An arginine on a helix of the target, an anti-sigma factor antagonist from Streptomyces, lay within hydrogen-bonding reach of three backbone positions in the starting nanobody's CDR3 loop.

Target sequence: MDVTAGRGRCGVGVEAGEVTWVRVRGEMDPVGARTLRRALLEALERPGTREVAVDLRELVFCDSAGLNALLVARLVAVAGGRVLRLVAPGRQVTRLLEITGADCVFTVGDR

Starting nanobody: QVQLVESGGGSVQPGGSLRLSCVVSGYTLSKMTIGWFRQVPGKGLEWVSGIYSPVGQTYYADSVKGRFTISQDNAKNTVYLQMNSLKPEDTAMYYCAAQPVRRGSGSSTPYWGKGTQVTVSS

Computed backbone of the complex, before any changes:
């Protein structure tokens, strides 16, 4: 599901399954952050999903609102016994995670 | 050993207010990510609010935004949830959960409190 229509410069797509992929692209803004948060929480509540993989490869800019969406999802994932994994964050996103210390609380991979 | 203890729950009429506390021991609050969750019997956990303590950033579920305020007092190693304009649908057991922000936390289980009951009678 792609929820980018009419909503800023950030796109969020969802491919549901046992591993649900949430693909984020563009530049995060407040609308995009709310969209991302809802998508992540819905994925984590889905009965058939055991893992949510957040593909950040095409996210070129993330701010504190985007980071908060990820942190909320992390807490909800562990509350529900689900796995949350970040995939392929770019340079700016990686730097944001490092500066804030949040890199310590996520599982991050290339795939 | 990290422990979280909630308090401040109780019964209140619609429109009332309560303040929940989550006292953290065994780890420095300013280096944790902390959230409030609630559960109605027979339903799943619902996320309510969170704070990323290293930078003080707060966030809220849509259902409580504008009515609830999360805050921290680092000197007391305590997180608060001020709940105003309470509604019958806010009735639930409220839990705090926390994850240390440190190397390796991405693979560790969060710490949970035992919960505190909030009842809003209509």
């Amino acid at each position: 599901m792609d929820v980018t229509a009419g909503r800023g410069r950030c796109g969020v797509g969802v491919e549901a399954g046992e591993v649900t992929w949430v693909r984020v692209r563009g530049e995060m803004d407040p609308v995009g952050a709310r969209t991302l948060r809802r998508a992540l929480l819905e994925a984590l509540e889905r009965p058939g999903t055991r893992e949510v993989a957040v593909d950040l490869r095409e996210l070129v800019f993330c701010d504190s609102a985007g980071l908060n969406a990820l942190l909320v999802a992390r807490l909800v994932a562990v509350a529900g016994g689900r796995v949350l994994r970040l995939v392929a964050p770019g340079r700016q996103v990686t730097r944001l995670l490092e500066i804030t210390g949040a890199d310590c609380v996520f599982t991050v991979g290339d795939r | 050993q990290v422990q979280l203890v909630e308090s401040g729950g109780g019964s209140v009429q619609p429109g009332g207010s309560l303040r929940l506390s989550c006292v953290v021991s065994g780890y420095t609050l300013s280096k944790m990510t902390i959230g409030w969750f609630r559960q109605v019997p027979g339903k799943g956990l619902e996320w309510v609010s969170g704070i990323y303590s290293p930078v003080g950033q707060t966030y809220y579920a849509d259902s409580v935004k504008g009515r609830f305020t999360i805050s921290q007092d680092n000197a007391k190693n305590t997180v608060y949830l001020q709940m105003n304009s309470l509604k019958p649908e806010d009735t639930a057991m409220y839990y705090c959960a926390a994850q240390p922000v440190r190397r390796g936390s991405g693979s560790s289980t969060p710490y949970w409190g035992k919960g505190t009951q909030v009842t809003v009678s209509s």

Residues were numbered sequentially along each chain, not by an antibody scheme. All structures and binding changes were computed rather than measured, from a model's assessment of each predicted interface. The arginine was target Arg74, and beside it the nanobody framework covered target Val72, Leu75, Val76 and Ala79. Each variant was compared with its parent, the best design up to that point.

Tyr52Thr replaced a CDR2 tyrosine that lay against target Leu71, Thr100 and Ala102 and hydrogen-bonded to the backbone of the last two. Of parent and variant, the better predicted binder was the parent. The variant could not be placed reliably, perhaps because threonine was too short to span those contacts.

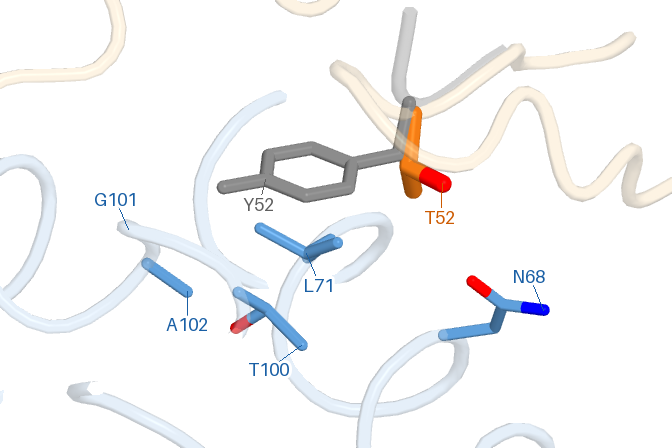
Tyr52Thr laid onto the parent's pose near target Leu71, Thr100 and Ala102, with the old side chain gray, the new one orange and target residues blue. Dashes in these pictures mark polar contacts in a single prediction; the discussion ignores those that don't recur across predictions.

Val101Pro altered a CDR3 valine that rested on target Gly101. With proline in place, the binder was predicted to underperform the parent. No dependable pose emerged; proline may have restricted the loop's backbone unfavorably.

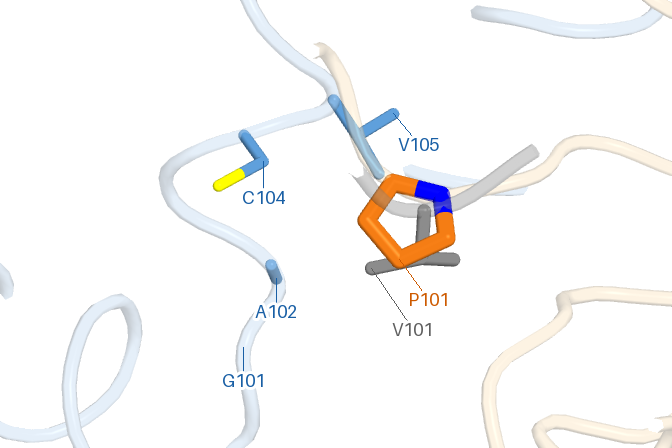
Val101Pro beside target Gly101, Ala102, Cys104 and Val105.

Val101Phe exchanged the same valine, with its contact to target Gly101, for an aromatic residue. The prediction was a better binder, and it became the parent. The pose shifted: the ring packed on target Cys104 and Val105, binder Gln99 also reached Val105, and binder Tyr52 left target Ala102. The larger side chain probably covered nonpolar surface beyond valine's reach.

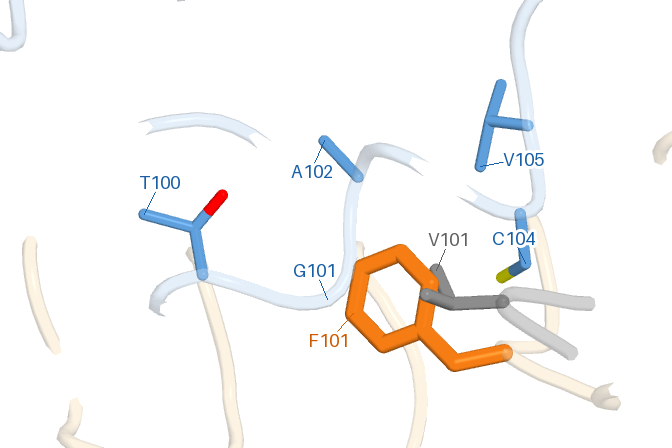
Val101Phe with target Gly101, Ala102, Cys104 and Val105.

Tyr52Pro removed the tyrosine that still hydrogen-bonded to the backbone of target Thr100. Predicted binding was greatly diminished, and the pose was again uncertain. Like threonine, proline lacked the long aromatic side chain, and it may also have distorted CDR2.

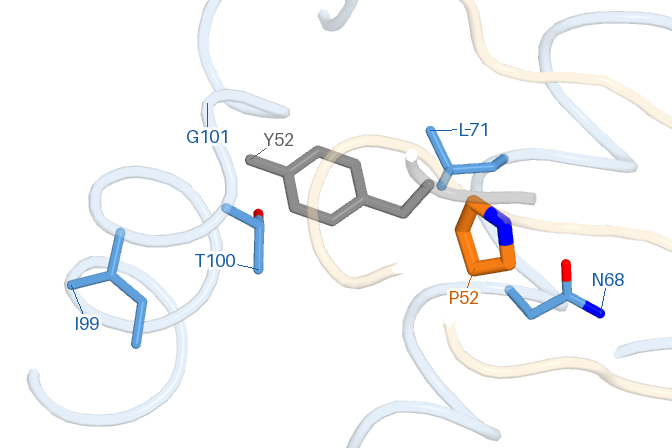
Tyr52Pro near target Asn68, Leu71 and Thr100.

Ser107Ile changed a CDR3 serine that had no consistent contact with the target. Of the two designs, the variant was by far the better predicted binder, and it was carried forward. Isoleucine packed on target Val105, while neighboring binder Ser108 met target Cys104 and formed a backbone-to-backbone hydrogen bond with it. The added hydrophobic contact plausibly held the loop close enough for the main chains to pair.

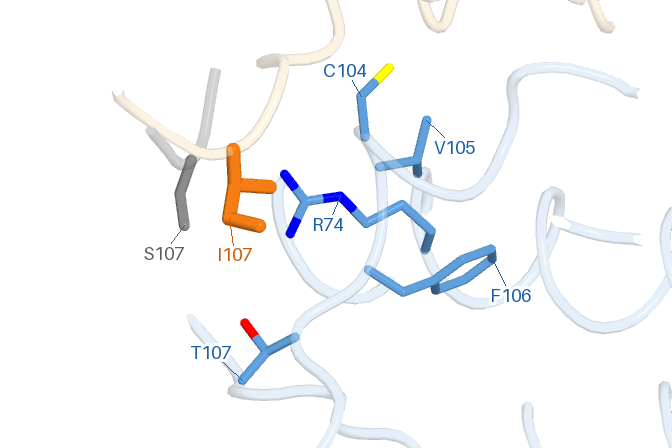
Ser107Ile with target Arg74, Cys104, Val105 and Phe106.

Arg102Gly deleted a CDR3 side chain that only grazed target Cys104. With this mutation, the binder was expected to fall short of the parent. Glycine brushed target Thr100 and Cys104, and distant contacts rearranged. Binder Thr33, Trp47 and Tyr52 found new partners, but Tyr52 lost target Thr100 and binder Phe37 lost target Val72.

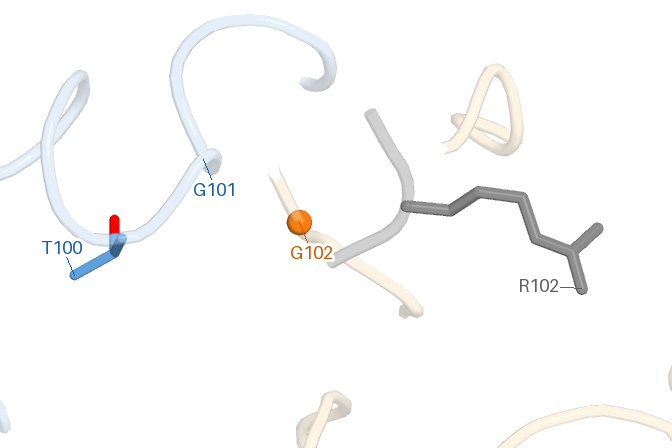
Arg102Gly near target Thr100 and Gly101, with the parent laid onto the new pose.

Arg102Thr put a short polar residue at the same point of marginal contact with target Cys104. The result was a far worse predicted binder. Threonine still skimmed Cys104, but binder Phe37 again left target Val72, and binder Gln99 lost its hydrogen bond to target Arg74. Direct contacts explained neither substitution; the arginine may have supported the loop's shape.

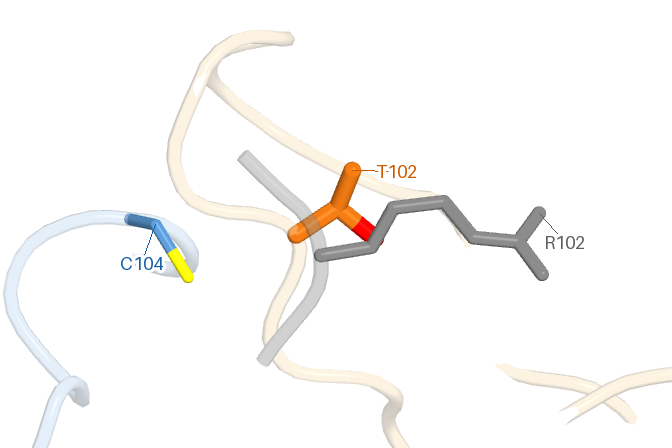
Arg102Thr beside target Cys104.

Arg103Val replaced the CDR3 arginine that formed a salt bridge with target Asp103. Modelled binding was sharply diminished. Valine made no lasting contact, and binder Ser108 no longer packed on target Cys104. The charge pair had probably helped to fasten this part of the loop.

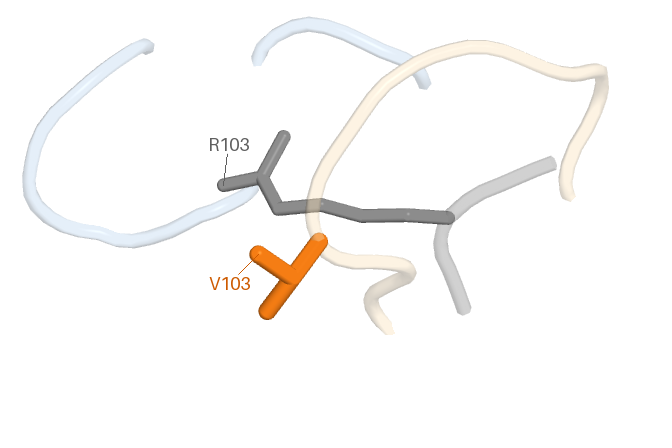
Arg103Val, with the parent laid onto the new pose and no target residue close enough to draw.

Ala98Ile enlarged a residue at the base of CDR3 that lightly touched target Leu75. Here the parent was predicted to be much the better binder. Isoleucine touched Leu75 just as lightly, and binder Gln99 gained packing on it, so the contacts did not account for the loss.

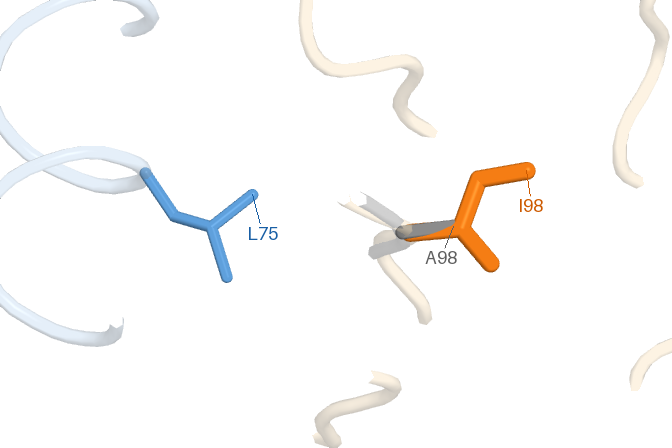
Ala98Ile beside target Leu75.

Gln57Ser shortened a CDR2 residue at the fringe of target Ser64. With serine in place, the binder roughly matched the parent in the prediction and was not retained. The faint contact disappeared, suggesting that it had contributed little.

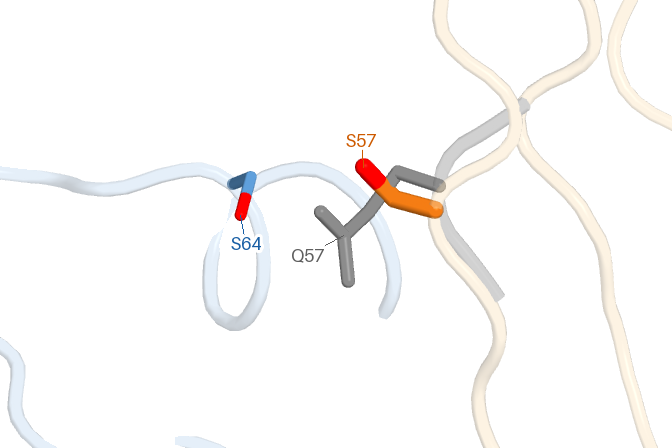
Gln57Ser near target Ser64.

Thr33Tyr changed a CDR1 threonine that packed on target Leu71. This gave a better predicted binder, which became the parent. Tyrosine kept Leu71, added packing on target Asn68 and Leu75, and hydrogen-bonded to Asn68. It seemed well suited to this helix face, offering a ring to the leucines and a polar group to the asparagine.

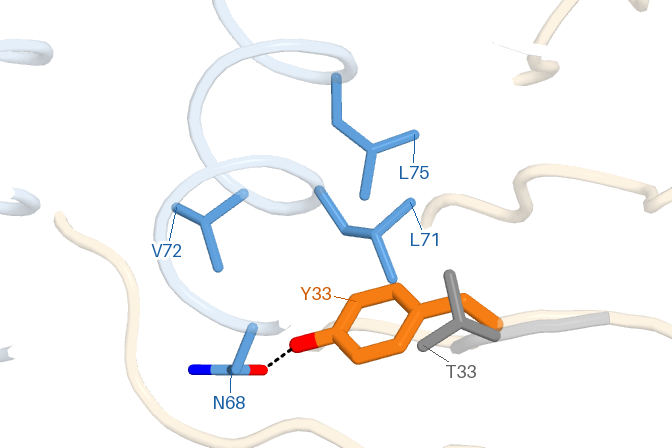
Thr33Tyr with target Asn68, Leu71, Val72 and Leu75.

Tyr59Arg replaced a CDR2 tyrosine that lay on target Ser64 and Asn68 and hydrogen-bonded to the Ser64 backbone. Computed binding was essentially preserved, and the parent stayed. Arginine touched both residues as well as target Ala65, and both it and binder Gln57 hydrogen-bonded to Ser64. This polar edge apparently accepted either long hydrogen-bond donor.

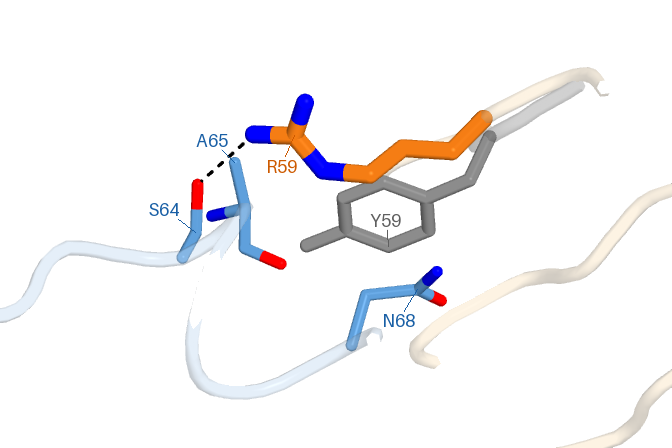
Tyr59Arg with target Ser64, Ala65 and Asn68.

Pro100Leu altered a CDR3 proline in glancing contact with target Val105. Neither design was predicted to be clearly the better binder, so proline remained. Leucine only brushed target Cys104 and Val105, probably too loosely for its hydrophobicity to matter.

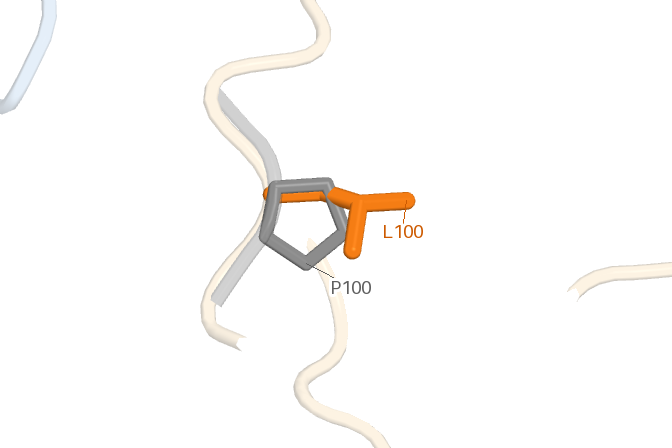
Pro100Leu, with no target residue close enough to draw.

Ala98Met returned to the alanine at the margin of target Leu75. With methionine there, the binder was expected to perform about as well as the parent, which was kept. The Leu75 contact remained slight, while binder Tyr52 traded target Thr100 for Ser64, Leu67 and Asn68. Size alone therefore seemed an unlikely cause of isoleucine's penalty; branching next to the backbone may have been harder to accommodate than a flexible chain.

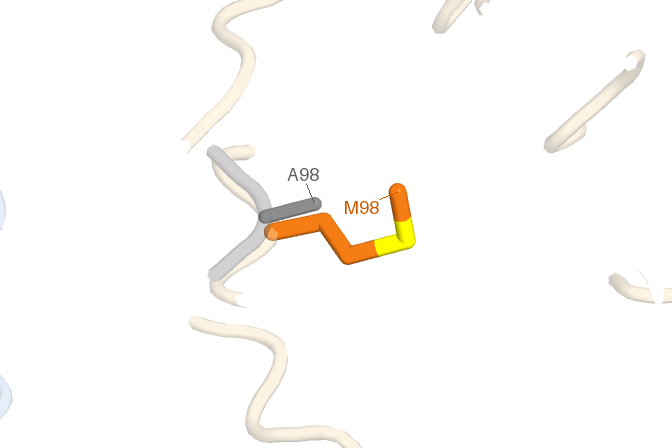
Ala98Met, with no target residue near enough to be shown.

Tyr33Lys replaced the CDR1 ring that covered target Asn68, Leu71 and Leu75 and hydrogen-bonded to Asn68. The prediction was a much worse binder, with no trustworthy pose. Lysine presumably gave up the ring's packing and brought a charge against the leucines.

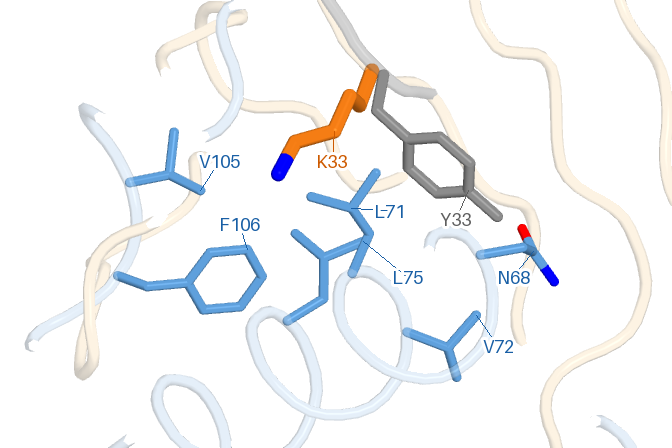
Tyr33Lys laid onto the parent's pose near target Asn68, Leu71 and Leu75.

Gln99Met changed a CDR3 glutamine that hydrogen-bonded to target Arg74 and packed on Val105. Predicted binding was about the same, and glutamine was retained. Methionine packed on target Arg74, Leu75 and Val105; elsewhere, binder Ile107 reached target Phe106 and the backbone of binder Leu45 hydrogen-bonded to target Glu45. These gains may have offset the lost hydrogen bond.

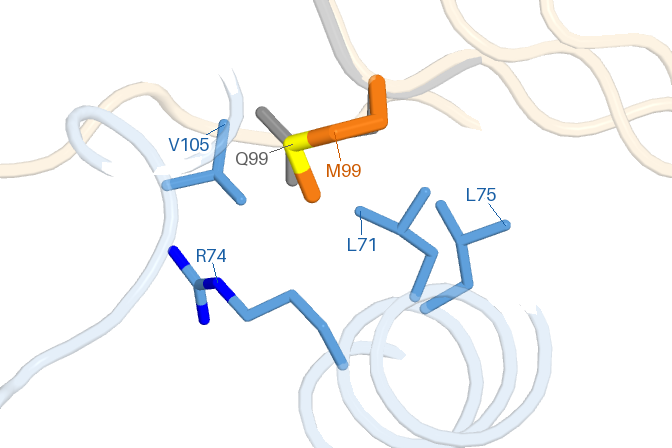
Gln99Met with target Leu71, Arg74, Leu75 and Val105.

The best design overall was Thr33Tyr/Val101Phe/Ser107Ile, which had a confidently modelled interface and was predicted to bind far better than the starting nanobody.

Final sequence: QVQLVESGGGSVQPGGSLRLSCVVSGYTLSKMYIGWFRQVPGKGLEWVSGIYSPVGQTYYADSVKGRFTISQDNAKNTVYLQMNSLKPEDTAMYYCAAQPFRRGSGISTPYWGKGTQVTVSS

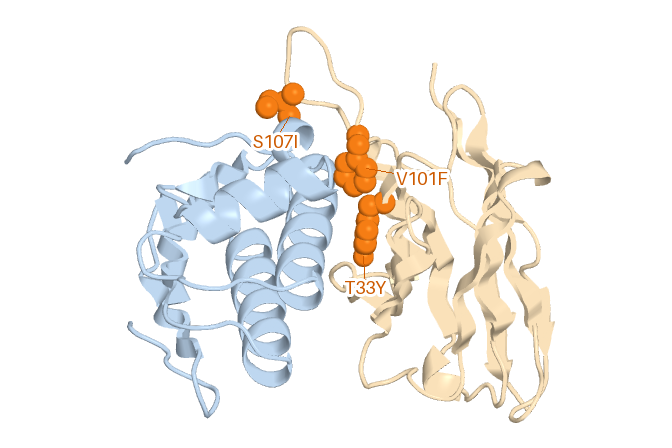
The final complex, with the target pale blue, the binder pale orange and the side chains that differ from the start as orange spheres.

The predictions favored a binder that covered two nonpolar patches and secured them with polar contacts. Around target Val105, they favored an aromatic ring at binder position 101 and a hydrophobic side chain at 107, with binder Ser108 hydrogen-bonding through its backbone to target Arg74 and Cys104. On the helix bearing target Asn68, Leu71 and Leu75, they favored tyrosine at binder position 33. Framework Phe37, Trp47 and Trp112 added packing along that helix, and binder Asp62 paired with target Arg34, although these positions were never varied.

The predictions also favored keeping binder Tyr52, Arg103 opposite target Asp103, and Arg102 despite its slight contact. Binder positions 57, 59, 99 and 100 tolerated the substitutions tried, without predicted gain. The changes to avoid in the binder were proline at 52 or 101, threonine at 52, lysine at 33, isoleucine at 98, and short uncharged replacements for either CDR3 arginine.